Side-chain changes in a minibinder against a DUF1398 domain-containing protein

The target was a DUF1398 domain-containing protein from Actinomycetes, possibly a single domain of it. Its site lay mainly across β-strands and adjoining loops, where aromatic side chains were interspersed with polar and charged ones. The binder was a helical protein of 87 residues.

Target sequence: MTTITGDCVPYLAVLGLAEDDAAVQAIMEQQQGKAKTQTFKGPFVHYVSYFKSGVGFAFDEQGLKQVSFYVVAHGGFDAYPGRATLISGLEDYTRDGVRAALGEPTASRGDDWDLYEVDGRVVHFEYDEEGVVWTARVLRERVGG

Starting binder sequence: GRREYLEKIKKKAMEFASKQPEELKEMMESIINQFFDRAFDIVENSEGPEVDELIEDKLKFLFEALKSLLIEFGKSKEIRKLLKIFQ

Backbone model:
């Protein structure tokens, strides 16, 4: 059982809530810059992305599915500026740094990602080819792989 | 022009999707088609410099959606190849 604290905790707390929920709206209002949105169907996914602040929200029919923190700029997202406080105790955003700070992951996929289960939710770290965290995520449920 | 540019990207995205396992391929093709139907409509029915920004925003969402699928299907190593399509 892993305890994770930091700025990520309010985001973990709103997973599964609807986009129009006051708590979700309050968190989205804290983001800098203009939100852009896109919806896909079959299956339904609605993205609300703050490209200039490096944060993306994705909603499905069951509510907020994930929040992505682009700790290294890519895919049109600027780098998320708050990585130093996002996960308490995590300073080295590499695979070794994540594991040193948080211990053995709940699940992993080779050298591609680690995930940590937190009170029925997930904190997920996606690594590049050199073991640097590209994206940190909070997820409503585990992803496959 | 803008349409030719989008057609080139769509072709590359569809070729990328065609190399994926069948279930992932079908989901990626659906997302790609939804994106480009909307993007082509924008190009044909809008004018002015703000059209380029709208197209760029659509392409960012295409990347975001396809990346999410790759992660869900355990294909994270393909993300760098995907990123090159949007260069």
């Amino acid at each position: 059982m892993t305890t994770i604290t930091g700025d990520c905790v309010p985001y973990l707390a709103v997973l599964g809530l609807a986009e129009d929920d006051a708590a979700v709206q309050a968190i989205m209002e804290q983001q800098q810059g203009k939100a852009k949105t896109q919806t896909f169907k079959g299956p339904f996914v609605h993205y609300v992305s703050y490209f200039k602040s490096g944060v993306g929200f994705a909603f499905d029919e069951q509510g907020l599915k994930q929040v992505s923190f682009y700790v290294v700029a890519h895919g049109g997202f600027d780098a998320y500026p708050g990585r130093a406080t996002l996960i308490s105790g995590l300073e080295d955003y590499t695979r070794d740094g994540v594991r040193a700070a948080l211990g053995e992951p709940t699940a992993s996929r080779g050298d591609d990602w680690d995930l940590y289960e937190v009170d029925g939710r997930v904190v997920h770290f996606e690594y590049d080819e050199e073991g640097v965290v590209w994206t940190a995520r909070v997820l409503r449920e585990r992803v496959g792989g | 022009g803008r349409r030719e540019y989008l057609e080139k990207i769509k072709k590359k995205a569809m070729e990328f999707a065609s190399k994926q396992p069948e279930e992932l391929k079908e989901m990626m093709e659906s997302i790609i088609n939804q994106f480009f139907d909307r993007a082509f409509d924008i190009v044909e029915n809008s004018e002015g410099p703000e059209v380029d920004e709208l197209i760029e925003d659509k392409l960012k969402f295409l990347f975001e959606a396809l990346k999410s699928l790759l992660i869900e299907f355990g294909k994270s190593k393909e993300i760098r190849k995907l990123l090159k399509i949007f260069q």

Every structure and binding outcome described here was predicted by computation, and none was measured. In the starting model, binder helix 3 crossed target Y47, S49 and F51, helix 2 lay beside target F40 to P43, and helix 4 rested on target W134. Each variant was made from the current lead, initially the starting design, and compared with it.

Relative to the starting design, E64→K made the predicted interaction far weaker. The glutamate, in helix 3, had lain against target Y47 and F77 and hydrogen-bonded to S49. The variant could not be placed reliably on the target, so its contacts were unknown, but a positive charge may have been poorly accommodated between those rings.

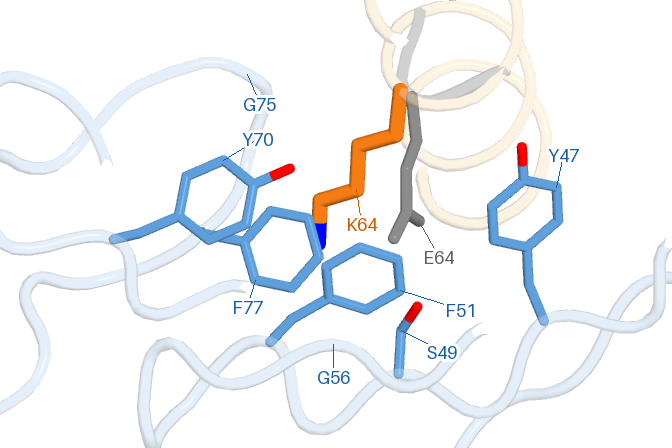
E64→K overlaid on the starting pose near target Y47, S49 and F77, with the old side chain gray, the new one orange and target residues blue. The close-ups each come from a single predicted structure, whose polar contacts are dashed; the text goes by what most predictions agree on, which may be fewer bonds.

The modelled interface after A65→I was plausibly as stable as before. Both side chains reached from helix 3 to target F40 and Y47. Binder S30 gained hydrogen bonds to the target backbone, while binder D57 and K58 lost polar links to target K36 and Q38, perhaps an even exchange.

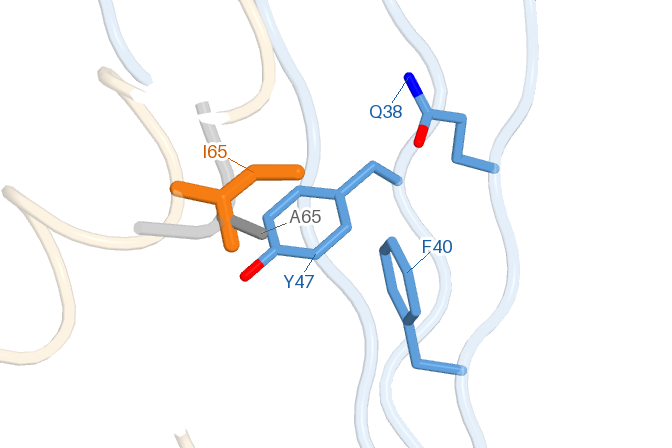
A65→I beside target Q38, F40 and Y47.

Following R80→Y, the binder was predicted to bind about as strongly as before. In helix 4, tyrosine kept the arginine's contacts with target E129 and W134 and added D128. A hydrogen bond to the E129 backbone replaced the salt bridge, which suggested that the charge pair was dispensable.

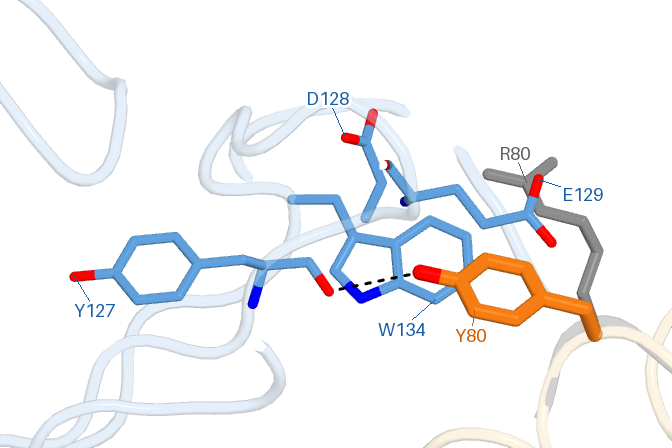
R80→Y beside target D128, E129 and W134.

Relative to the current lead, I31→Y + E64→Q made the predicted interaction far stronger, and both changes were carried forward. In helix 2, isoleucine had touched only target F40, whereas tyrosine also reached K41, P43 and V45 and hydrogen-bonded to the P43 backbone. Binder F61 and L62 also settled against target F40, and binder S30 bonded to the backbone of target K41. Glutamine kept the glutamate's contacts without its charge. Better packing and easier burial of a neutral group could both have contributed.

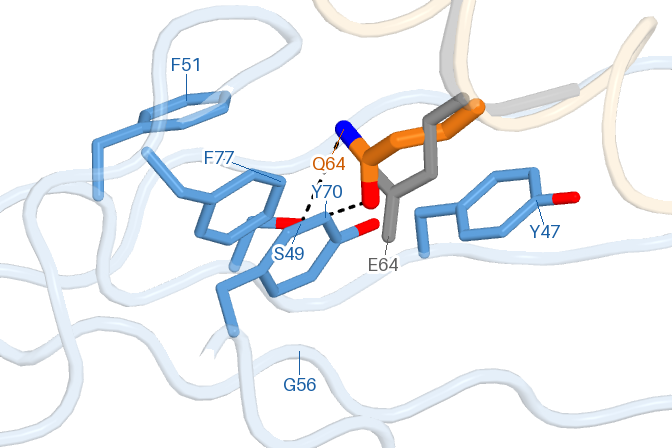
E64→Q among target Y47, S49 and F77.

After Y5→R, the computed interface was about as stable as that of the current lead. Neither side chain at this helix 1 position made lasting contact with the target.

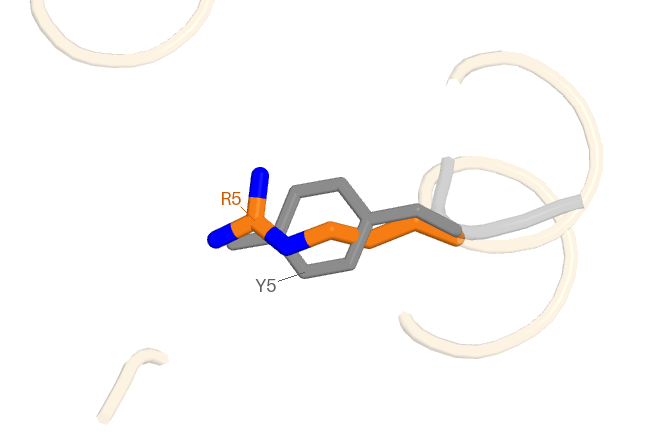
Y5→R, with no target residue near enough to draw.

Following S68→D, the binder was expected to bind more strongly, and this variant became the current lead. The serine in helix 3 had only grazed target Y47, K65 and Q66. Aspartate hydrogen-bonded to Y47 and Q66, probably because its greater length brought acceptor atoms within reach. Binder F63 lost its contact with target H74.

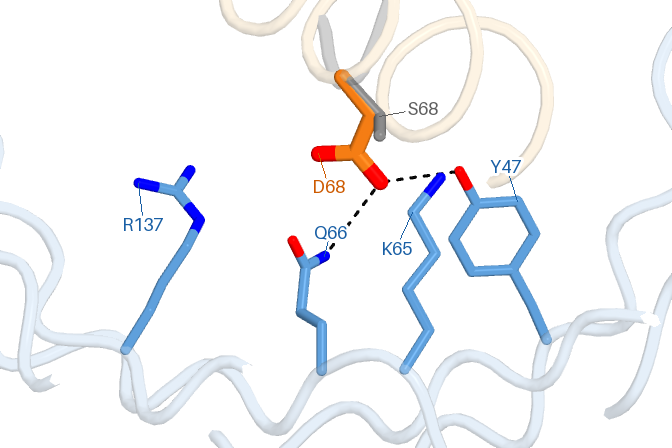
S68→D near target Y47, K65, Q66 and R137.

Q34→H + A65→L made the predicted interaction neither stronger nor weaker. Histidine, in helix 2, gave up the glutamine's packing against target F40 and K41 and its hydrogen bond to the K41 backbone. Leucine touched target F40 and Y47 as alanine had, so added bulk there again brought no evident benefit.

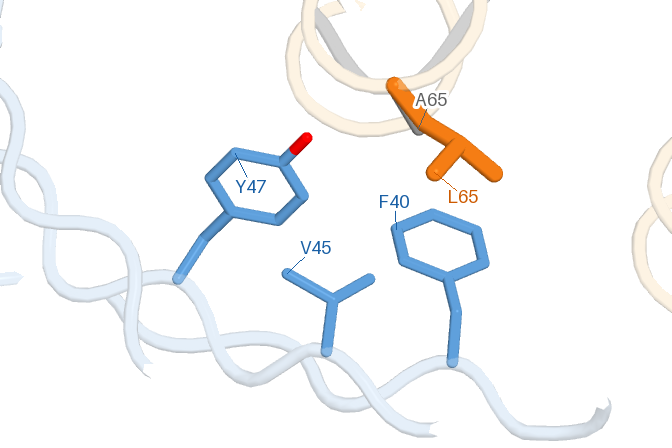
A65→L beside target F40, V45 and Y47.

The modelled interface after Y31→D was plausibly less stable. Aspartate retained only the contact with target F40, losing K41, P43, V45 and the backbone hydrogen bond. This single change supported a contribution from the tyrosine, whose broad ring presumably suited the largely nonpolar patch better than a short, charged group.

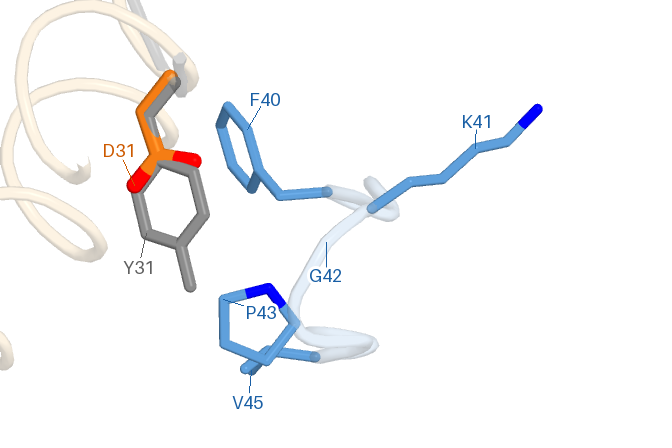
Y31→D beside target F40, K41, P43 and V45.

Following K60→R + F61→R, the binder was predicted to bind more weakly. From helix 3, F61 had contacted target K36, T37, Q38, F40, Y47, S49 and F51, of which arginine kept only Q38. Binder position 60 shifted from target F51 toward G75, and binder E53 lost its salt bridge to target K36. The loss of aromatic packing was a likely cause, although neither change was tested alone.

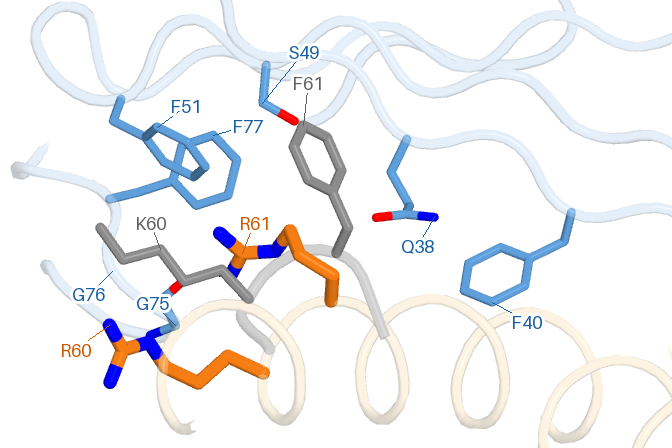
K60→R + F61→R near target Q38, F51, G75 and G76.

Relative to the current lead, E53→Y + F61→W made the computed interaction far weaker. No dependable bound arrangement emerged. Tyrosine removed the helix 3 charge that had paired with target K36, and tryptophan may have been too bulky for the space that phenylalanine filled. Either change could have been responsible.

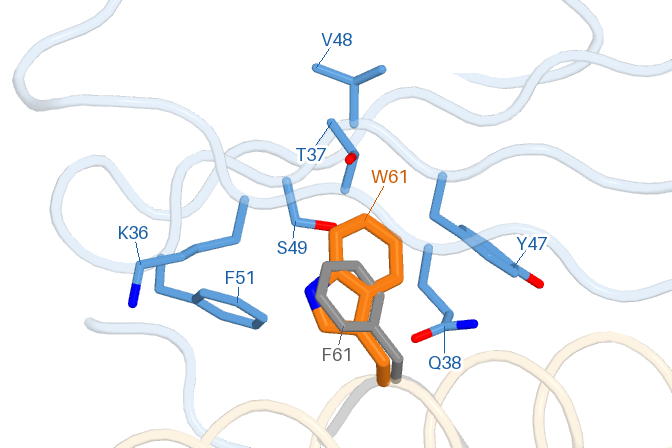
F61→W overlaid on the current lead's pose, near target K36, Q38, Y47 and F51.

The modelled interface after F35→I + K67→E was plausibly more stable, and both changes were kept. In helix 2, phenylalanine had scarcely reached target F40, whereas isoleucine fitted against Q38 and F40. In helix 3, lysine had paired with target E126 but sat close to the positive charge of target R137. Glutamate instead formed a salt bridge with R137 and kept a hydrogen bond to target H74, while binder D68 also paired with R137. Closer packing, relief of repulsion or both could explain the gain.

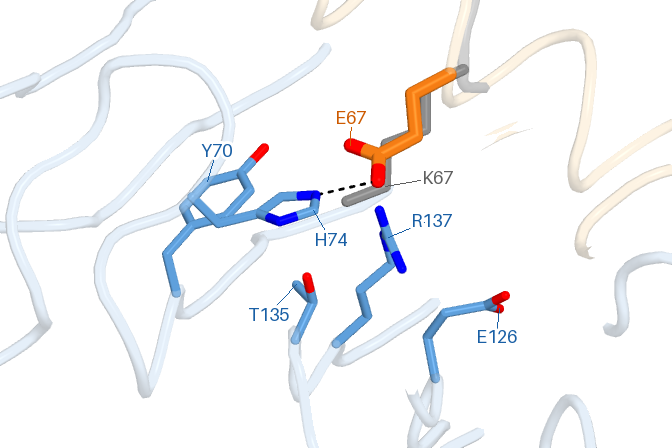
K67→E among target H74, E126, T135 and R137.

Following Q64→M + L83→A, the binder was expected to bind about as strongly as before. Methionine stayed against target Y47 and F77 without the hydrogen bond to S49, which suggested that this bond was not essential. Alanine lost the helix 4 contacts with target H74 and W134, but binder E67 now touched both and binder I71 reached W134, perhaps compensating.

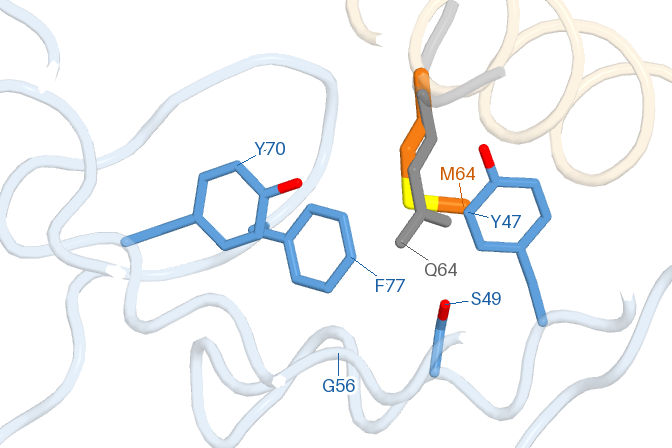
Q64→M among target Y47, S49 and F77.

M27→V left the predicted strength of the interaction essentially unchanged. Both side chains reached from helix 2 to target P43, so the smaller one appeared sufficient at this edge of the site.

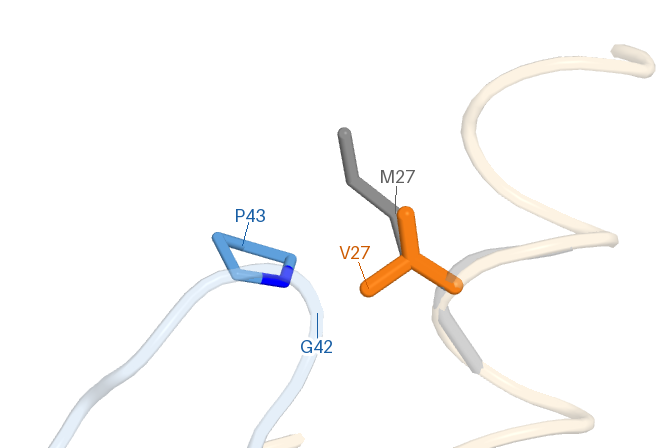
M27→V beside target G42 and P43.

The computed interface after Y5→F was plausibly as stable as before. This helix 1 position again had no persistent target contact. The salt bridge between binder E67 and target R137 disappeared from the model, a loss that this distant change did not readily explain.

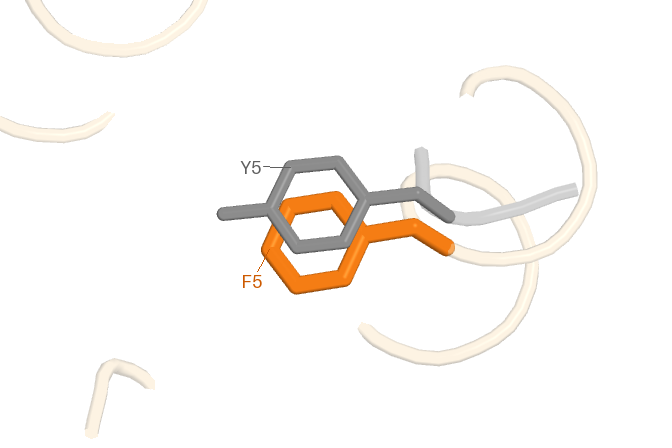
Y5→F, with no target residue within drawing range.

Following K58→S + D68→Q, predicted binding was about as strong as in the current lead. Serine lost the hydrogen bond from helix 3 to target Q38. Glutamine kept the bond to target Q66 but not the links to Y47 and R137, so these lost contacts seemed to matter little in this setting.

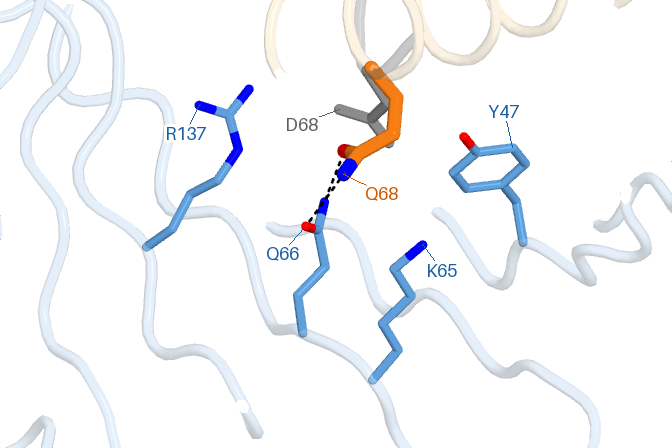
D68→Q near target Y47, Q66 and R137.

Relative to the current lead, L83→M made the modelled interaction neither stronger nor weaker. Methionine, similarly nonpolar and close in size, covered target H74 and W134 as leucine had.

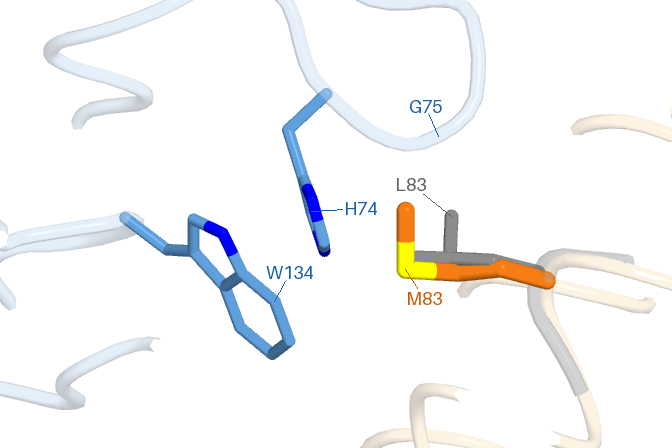
L83→M beside target H74, G75 and W134.

After R2→K + M27→Q, the predicted interface was about equally stable. Binder position 2, in helix 1, made no sustained target contact in either form. Glutamine still rested on target P43, indicating that a polar side chain could also serve there.

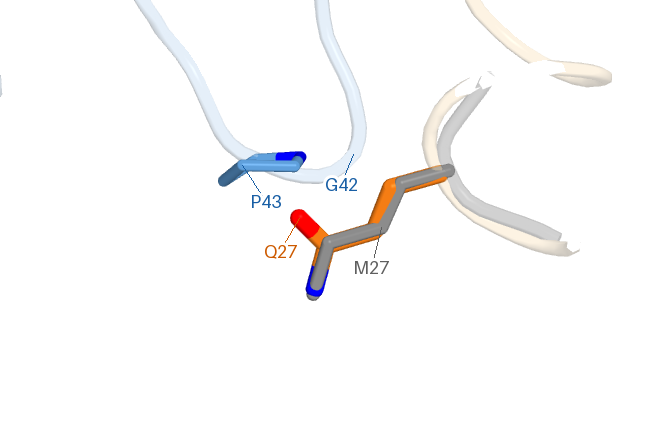
M27→Q beside target G42 and P43.

Following F63→D, the binder was computed to bind about as strongly as before. The ring in helix 3 had lain against target H74 and G75, whereas aspartate only brushed G75. Binder E67 and D68 also lost their salt bridges to target R137, which binder I71 now touched. The contacts did not explain why these losses cost so little.

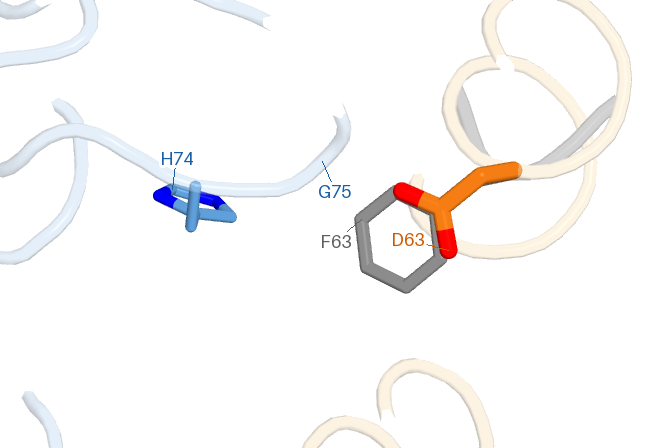
F63→D beside target H74 and G75.

D68→N made the predicted interaction neither stronger nor weaker than in the current lead. Asparagine preserved the hydrogen bonds to target Y47 and Q66 without the salt bridge to R137. Together with the serine and glutamine results, this suggested that hydrogen-bonding reach mattered more than charge, at least with binder E67 present.

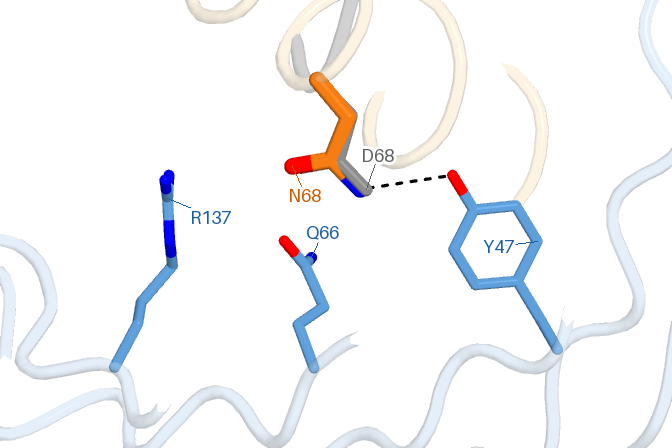
D68→N near target Y47, Q66 and R137.

The best design overall carried I31→Y + F35→I + E64→Q + K67→E + S68→D. Its interface was modelled with confidence, and it was predicted to bind far more strongly than the starting design.

Final binder sequence: GRREYLEKIKKKAMEFASKQPEELKEMMESYINQIFDRAFDIVENSEGPEVDELIEDKLKFLFQALEDLLIEFGKSKEIRKLLKIFQ

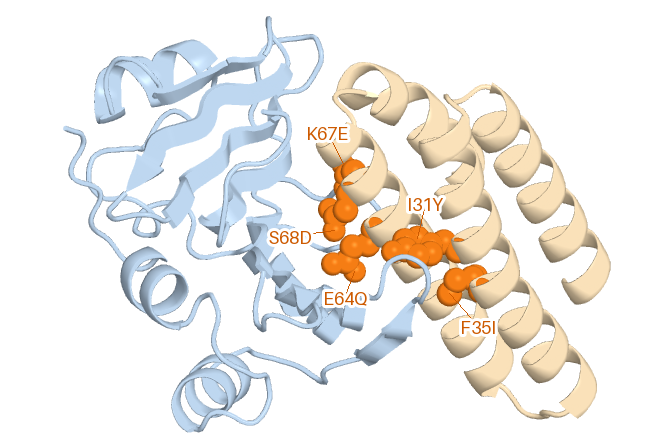
The final complex, with the target pale blue, the binder pale orange and the side chains that differ from the start shown as orange spheres.

Taken together, the predictions favored a binder that covered the target surface around F40 and Y47 with helices 2 and 3. They favored phenylalanine at binder position 61, across the strands, and tyrosine at 31, where it could both pack and bond to the backbone of target P43. An uncharged glutamine or methionine suited binder position 64, and position 68 did best with a polar side chain able to reach target Q66. Isoleucine at binder position 35 and glutamate at 67, beside target R137, were favored as a pair. Binder positions 27, 63, 65, 80 and 83 tolerated the alternatives tried. The predictions disfavored lysine at binder position 64, aspartate at 31, and arginine or tryptophan at 61, although the last two were each tested only alongside another change.